Researcher: The target is the response regulator from Flavobacteriales bacterium, and the binder is a 92-residue minibinder.

Target sequence: MTELIAPPMLDTSPLHVMLVDDEDDYHLITRMMLRKAGFLGRLTVFMDPNEAMDHLKNGQDRPDVLLVDINMPATNGFEFLTECQQQDLITCGSTTVVMCSSSNRPVDMEQASRTGCVQEYIEKPLTAEQFNRIAAGHFQRLHHRVNA

Starting binder sequence: QVLEDLFRLFRVFLKGHNNDDYLRLIFEFFAELIEFLKERPDHYTSERIRRLFEMFAKVFLPEDDFVNAEETKEVKRYVSKFVDQFIRAIQQ

Modelled complex:
Amino acid sequence: MTELIAPPMLDTSPLHVMLVDDEDDYHLITRMMLRKAGFLGRLTVFMDPNEAMDHLKNGQDRPDVLLVDINMPATNGFEFLTECQQQDLITCGSTTVVMCSSSNRPVDMEQASRTGCVQEYIEKPLTAEQFNRIAAGHFQRLHHRVNA
Amino acid sequence: QVLEDLFRLFRVFLKGHNNDDYLRLIFEFFAELIEFLKERPDHYTSERIRRLFEMFAKVFLPEDDFVNAEETKEVKRYVSKFVDQFIRAIQQ
């Protein structure tokens, strides 16, 4: 609804979304959600945060939107994000980081807020309406940075 | 069967909010989800399978898409019945 009357420049075809989540059933849900949202961009998925970091180190394919699961067994989402920031694998002003959880714990919400790089914390599943809002916000932040 | 009744109900309750292309998309994704689980019969617990269908419903069948409370109760009942039957079938 709001997206139907949103700025005419919202076009997801240039958008790269990266999902880091150790659950392959959630990868399927996310692909289905993006199709419902009318997403025309590219999705890359990683079950292993180390493989996601290796991909980011290749330098020229950084995501516009990074969706990170919190509860991963070897390296949790906070540890993954901290490592990415320490190695300059993401740029917080250019990459919109969303942390995802199967539970809505206040401790996790507070920790996400303290990182300073996390734009949103959501309880899974990410819905098409939430994704479209996140994408619109991403484009607006890029627009503001250019004009500021 | 219960699956056919469920899809008929989706068609009735969602048609006023979405076009036929959206209903076709829902049917395609539901079938894909079923096939995904049938290819992995020992990979997930019953609880995780139920949570997966709950996530699917949150993405594709949000409660505010239904016309009234009675229709909502009927759809929820059929969805729950289908999930119970599917879990029993896949765990044999």

No binding has been measured here; the structures and every effect on affinity are a model's predictions. The first step is L25W, on the binder's second helix. What does Leu25 do before the swap, and what happens after it?

Modeller: Leu25 only grazes the target's Lys36. By the score, the swap is neither superior nor inferior to the starting design, which therefore stays the running best. Trp25 does reach further, lying against the target's Arg35 and Lys36, and binder residues Glu28 and Arg48 pick up salt bridges to Arg35 and Asp24. Binder Phe29, however, loses its packing on Arg35. One contact may simply be paying for another.

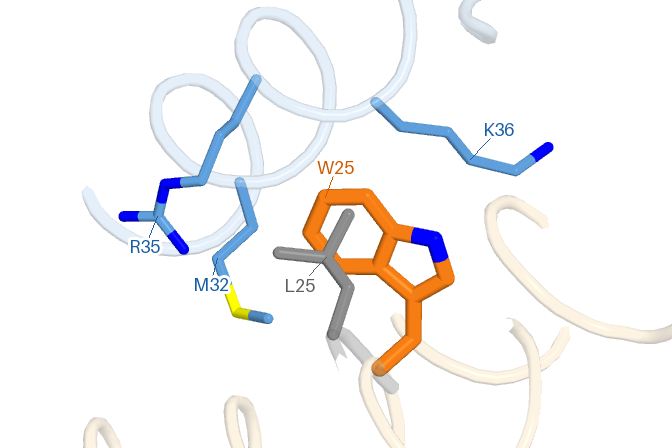
L25W, with the old side chain in gray, the new one in orange and the target's Met32, Arg35 and Lys36 in blue. Only one of the repeated predictions is pictured each time, with dashes for its possible hydrogen bonds; only those that persist from model to model count as bonds in the text.

Researcher: Next is Y44R, in the loop between the binder's second and third helices. What does Tyr44 contribute?

Modeller: Tyr44 hydrogen-bonds to the target's Asp24 and packs against its neighbor Asp25. Replacing it is expected to reduce affinity severely, so Tyr44 stays. Arginine might look suited to two aspartates, yet Arg44 makes no lasting contact with the target. Binder His43 now hydrogen-bonds to Asp24, but Phe56 no longer packs on the target's Met32. The likely lesson is that positive charge alone doesn't replace an aromatic ring that also carries a hydroxyl.

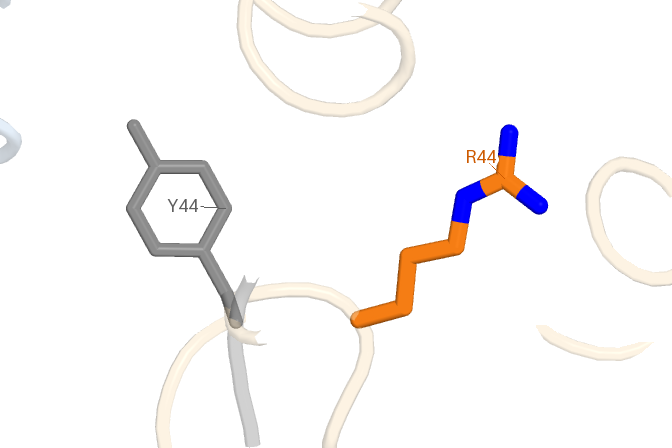
Y44R, with the old binder laid onto the new pose and no target residue close enough to be drawn.

Researcher: Now F60E, near the end of the third helix. What is Phe60 touching?

Modeller: Its ring rests on the target's Met32 and Lys36. With the swap, predicted affinity decreases by a large margin, and the running best is unchanged. The model can't place the Glu60 complex with confidence, so there are no new contacts to interpret. A glutamate could in principle attract Lys36, but it puts a charge beside greasy Met32 and gives up the ring, which probably costs more.

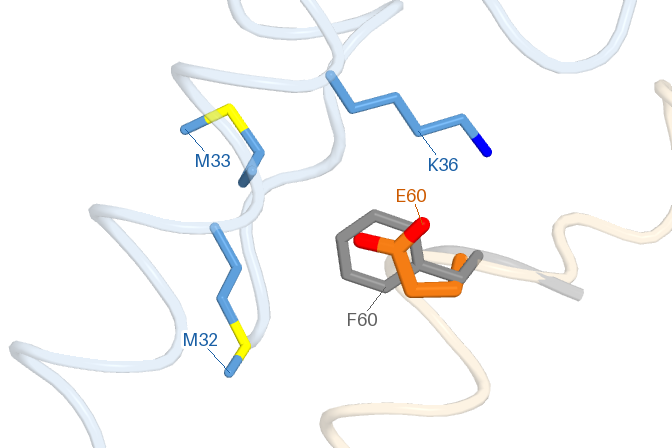
F60E beside the target's Met32, Met33 and Lys36.

Researcher: Back to position 25 with L25F. Leu25 has only that slight touch on Lys36. Does a smaller aromatic than tryptophan behave the same way?

Modeller: No, this swap is expected to hurt, so leucine is kept. Phe25 packs on the target's Arg35 and Lys36, just as Trp25 does, while binder Glu32 loses its packing on Met32. Since both aromatics reach the same two residues, the contacts don't really explain why phenylalanine falls behind and tryptophan breaks even.

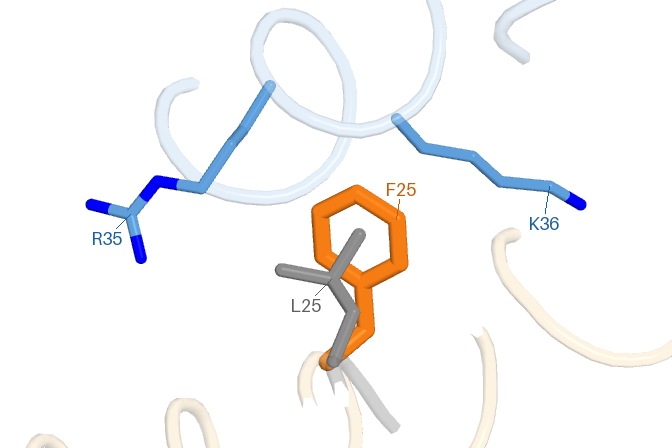
L25F beside the target's Arg35 and Lys36.

Researcher: F56M is on the third helix. What does Phe56 hold on to?

Modeller: It packs on the target's Met32. The swap leaves predicted affinity about where it is, and the running best keeps Phe56. Met56 still packs on Met32, although binder Glu32 and Phe60 lose their own contacts with that residue. Methionine is also hydrophobic and fairly large, which may be why the exchange is tolerated.

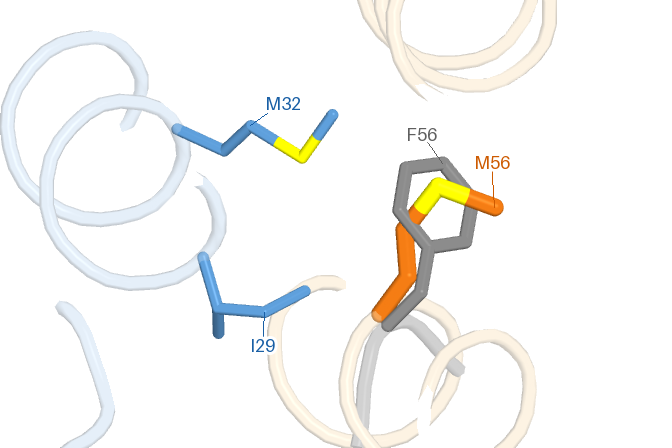
F56M beside the target's Ile29 and Met32.

Researcher: Then F60L, at the position where glutamate was tried. Phe60 covers Met32 and Lys36. What if the side chain stays hydrophobic but loses its ring?

Modeller: The score barely separates the two, and Phe60 remains in the running best. Leu60's side chain shows no clear packing on the target, but its backbone hydrogen-bonds to Lys36. Unlike glutamate, leucine brings no charge next to Met32, and that may be why it is tolerated.

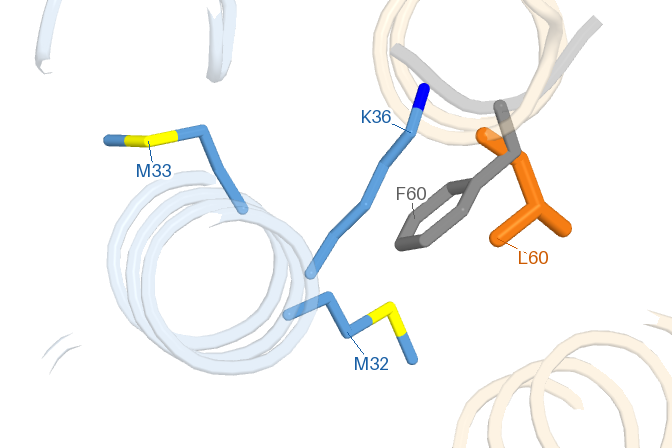
F60L beside the target's Met32, Met33 and Lys36.

Researcher: M55I moves to the middle of the third helix. What surrounds Met55?

Modeller: Met55 sits against the target's Tyr26 and Pro125. Isoleucine is far inferior by the score, so methionine stays. No trustworthy pose comes out for the Ile55 design, which leaves the cause open. Isoleucine is just as greasy but shorter and branched close to the backbone, so shape may matter here as well as hydrophobicity.

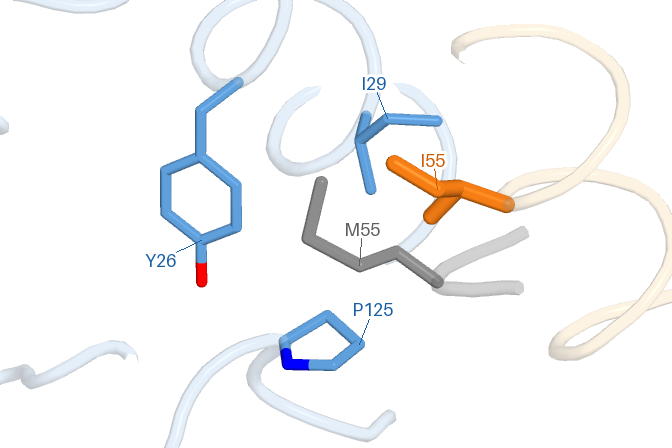
M55I beside the target's Tyr26, Ile29 and Pro125.

Researcher: E63G is in the loop after the third helix. Does Glu63 touch anything?

Modeller: Nothing on the target, at least not steadily. The swap is predicted to make no real difference, and Glu63 is retained. Gly63 has no target contact either. Elsewhere, the salt bridge between binder Arg51 and the target's Glu23 disappears, apparently at little cost.

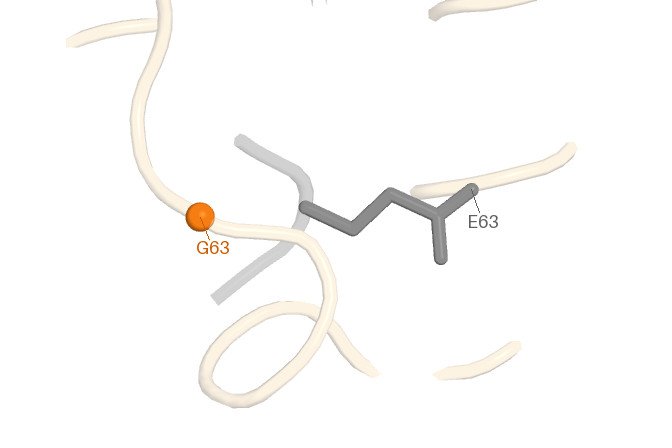
E63G, with the old binder laid onto the new pose and no target residue close enough to be drawn.

Researcher: Position 55 again, now with M55E. Methionine packs on Tyr26 and Pro125. What does an acid do there?

Modeller: It is expected to hurt badly, and Met55 stays in place. Glu55 makes only glancing contact with the target's Ile29 and Pro125. Binder Glu28 gains a salt bridge to Arg35, but that doesn't rescue the design. A negative charge is probably a poor match for this largely nonpolar patch.

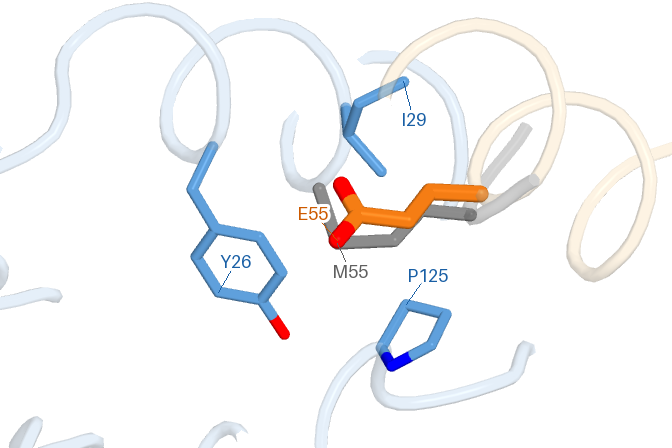
M55E beside the target's Tyr26, Ile29 and Pro125.

Researcher: And M55L, which keeps the position hydrophobic and unbranched next to the backbone?

Modeller: Predicted affinity still decreases, though less drastically than with isoleucine or glutamate. Methionine holds its place. Leu55 packs on the target's Pro125 but no longer on Tyr26, the other residue Met55 touches. Methionine's longer side chain probably covers both more easily.

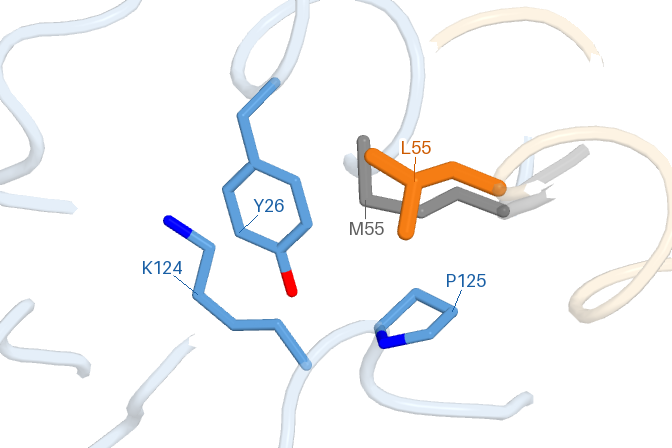
M55L beside the target's Tyr26, Lys124 and Pro125.

Researcher: F36Y is on the second helix. What does Phe36 do, and what might a hydroxyl add?

Modeller: Phe36 packs on the target's Asp24, Asp25 and Leu28. The hydroxyl brings no gain by the score, nor any clear loss, so phenylalanine remains. Tyr36 keeps packing on Asp25 and Leu28, and its side chain hydrogen-bonds to Asp24 and to the backbone of Asp25. The salt bridge from binder Arg51 to Glu23 is lost, however. The new hydrogen bonds may be offset by that loss, or by the cost of taking the hydroxyl out of water.

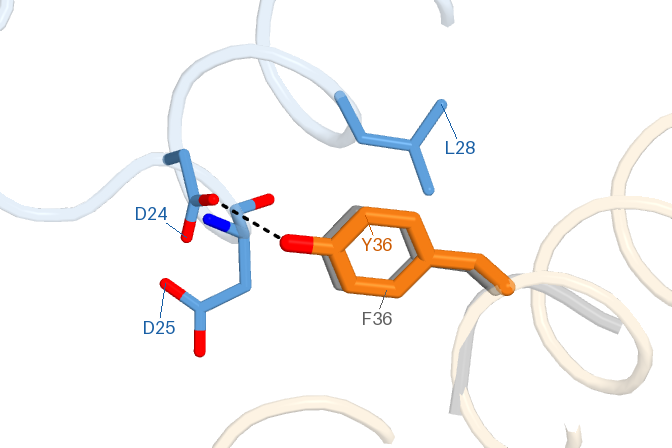
F36Y beside the target's Asp24, Asp25 and Leu28.

Researcher: F29N is also on the second helix. What is Phe29 contacting?

Modeller: The ring lies on the target's Met32 and Arg35. Here the swap is expected to enhance affinity, by a clear but not large step, so F29N is carried forward and Asn29 joins the running best. Asn29 still packs on Met32 and now hydrogen-bonds to Arg35. This comes despite losing the salt bridge between binder Arg51 and Glu23. A small polar side chain probably suits the charged Arg35 better than an aromatic ring does.

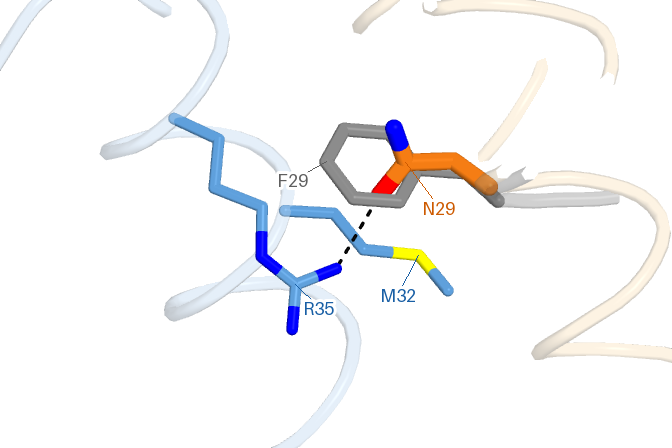
F29N beside the target's Met32 and Arg35.

Researcher: With Asn29 in place, M55R returns to position 55. Met55 now packs on Ile29 as well as Tyr26 and Pro125. Can a long, charged side chain work there?

Modeller: It holds level with the running best, without beating it, so methionine stays. Arg55 packs on Tyr26, Ile29, Lys124 and Pro125, forms a salt bridge with Glu23 and hydrogen-bonds to Ser102, all on the target. It also sits near Lys124, another positive charge. Repulsion there may cancel part of what the extra contacts bring.

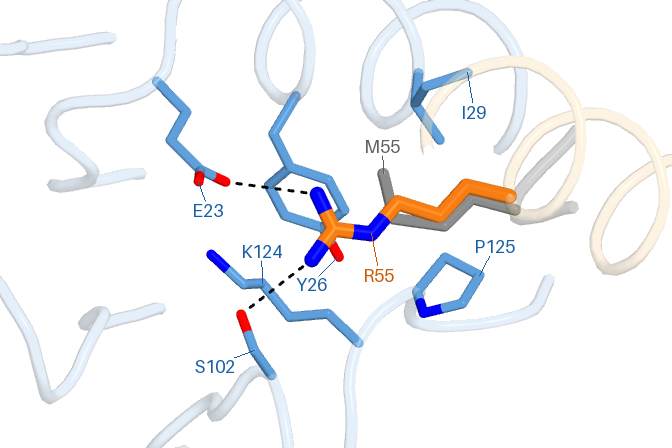
M55R beside the target's Glu23, Tyr26, Ile29, Ser102, Lys124 and Pro125.

Researcher: R51L is on the third helix. What is Arg51 doing in the running best?

Modeller: Its side chain hydrogen-bonds to the backbone of the target's Lys124. Losing that is predicted to change affinity very little, and Arg51 is kept. Leu51 makes no steady contact with the target. The arginine's hydrogen bond probably contributes little overall, perhaps because freeing a charged side chain from water has its own cost.

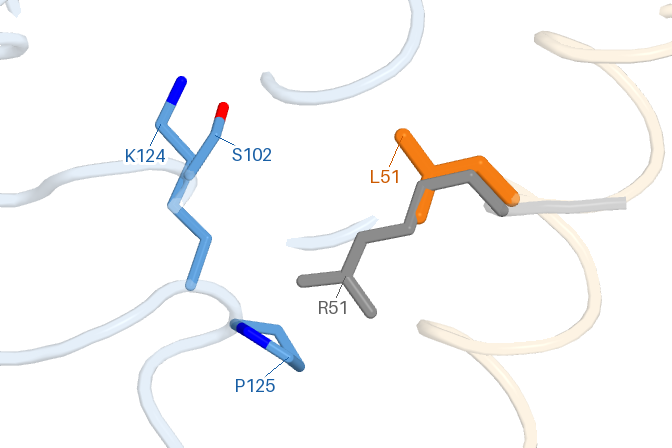
R51L beside the target's Ser102, Lys124 and Pro125.

Researcher: F36W revisits position 36, where phenylalanine packs on Asp24, Asp25 and Leu28. Does a larger ring system help?

Modeller: Not noticeably; the two designs are near equals by the score, and Phe36 stays. Trp36 packs on the same three target residues. Binder Tyr22 shifts its contacts, gaining packing on the target's Leu4 and Ile5 while losing a hydrogen bond to Lys36. Phenylalanine probably already fills this spot well enough.

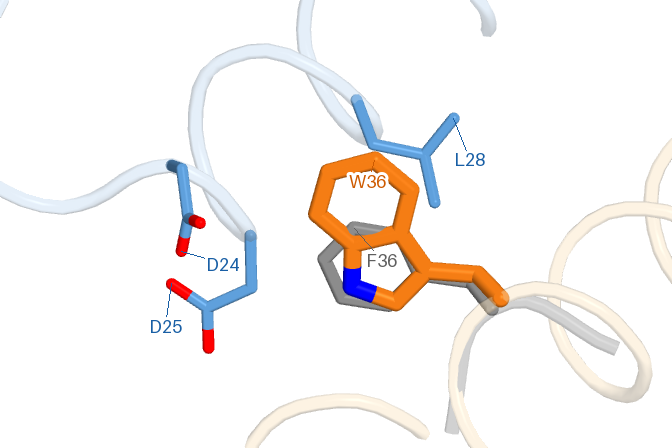
F36W beside the target's Asp24, Asp25 and Leu28.

Researcher: R48N is at the start of the third helix. What would be given up with Arg48?

Modeller: Salt bridges to the target's Glu23 and Asp25. Even so, the swap is superior by the score, again by a clear step, and R48N joins F29N in the running best. Asn48 has no steady contact with the target. The backbone of binder Leu61 gains a hydrogen bond to Lys36, while binder Glu63 comes close to the target's Glu129, a like charge. These contacts don't account for the gain. At most, they suggest that the salt bridges are worth less than they appear.

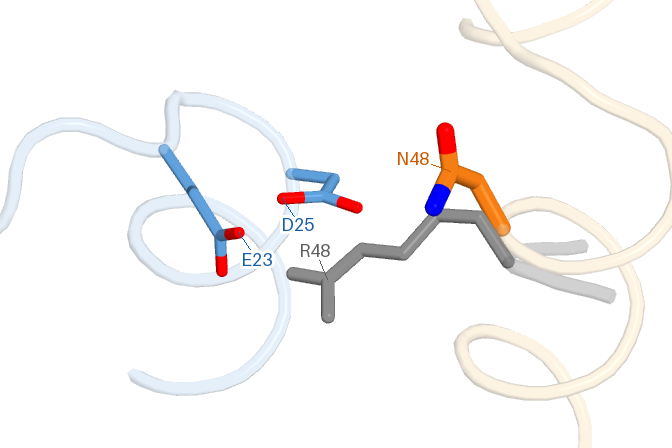
R48N beside the target's Glu23 and Asp25.

Researcher: E54D, on the third helix, changes an acid for a slightly shorter acid. Does Glu54 meet the target?

Modeller: It doesn't, and neither does Asp54. Still, predicted affinity decreases, so glutamate stays. Binder Leu61 loses its backbone hydrogen bond to Lys36, while Tyr22 regains one to the same residue. The contacts give no firm explanation; aspartate generally favors helices less than glutamate, so the cause may lie within the binder.

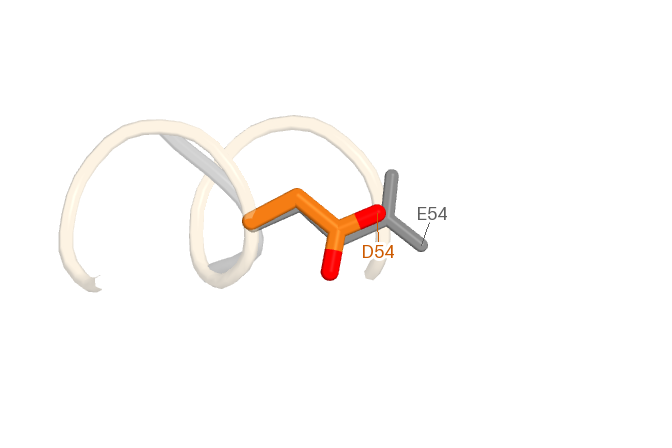
E54D, with no target residue close enough to be drawn.

Researcher: Which design is the overall best?

Modeller: The starting design with F29N and R48N together, which is predicted to be far superior to the start.

Best binder sequence: QVLEDLFRLFRVFLKGHNNDDYLRLIFENFAELIEFLKERPDHYTSENIRRLFEMFAKVFLPEDDFVNAEETKEVKRYVSKFVDQFIRAIQQ

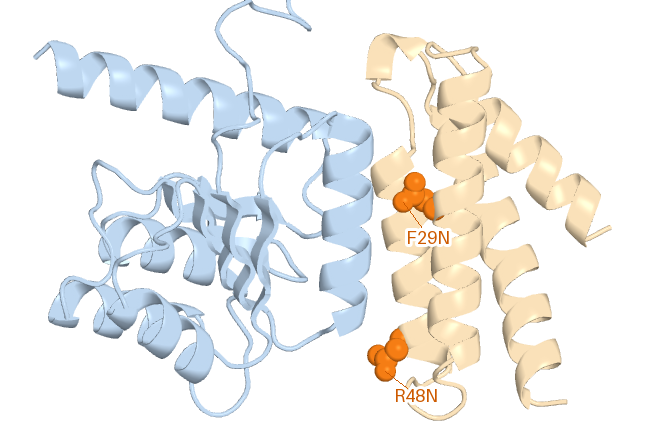
The whole complex, with the target in pale blue, the binder in pale orange and the side chains that differ from the start as orange spheres.

Researcher: So what does this target want from a binder?

Modeller: The predictions favor a mostly hydrophobic surface with a few well-placed polar groups. Position 55 is the most demanding: methionine suits Tyr26, Ile29 and Pro125, while isoleucine, leucine and glutamate all lose ground. Arginine holds level, but it was tried only with Asn29 present.

Around Met32, positions 56 and 60 call for hydrophobic side chains. Methionine can stand in at 56 and leucine at 60, but glutamate at 60 is best avoided. Position 36 accepts any of the three aromatics against Asp24, Asp25 and Leu28. Tyr44 should keep both its ring and its hydroxyl beside the two aspartates, since arginine fails there.

Near Arg35, asparagine at 29 is favored over phenylalanine. At 25, leucine is adequate, tryptophan adds nothing clear and phenylalanine hurts, so extra contact isn't a reliable guide. Nor are salt bridges: asparagine at 48 is favored without one. Finally, Glu54 is worth keeping even though it never touches the target.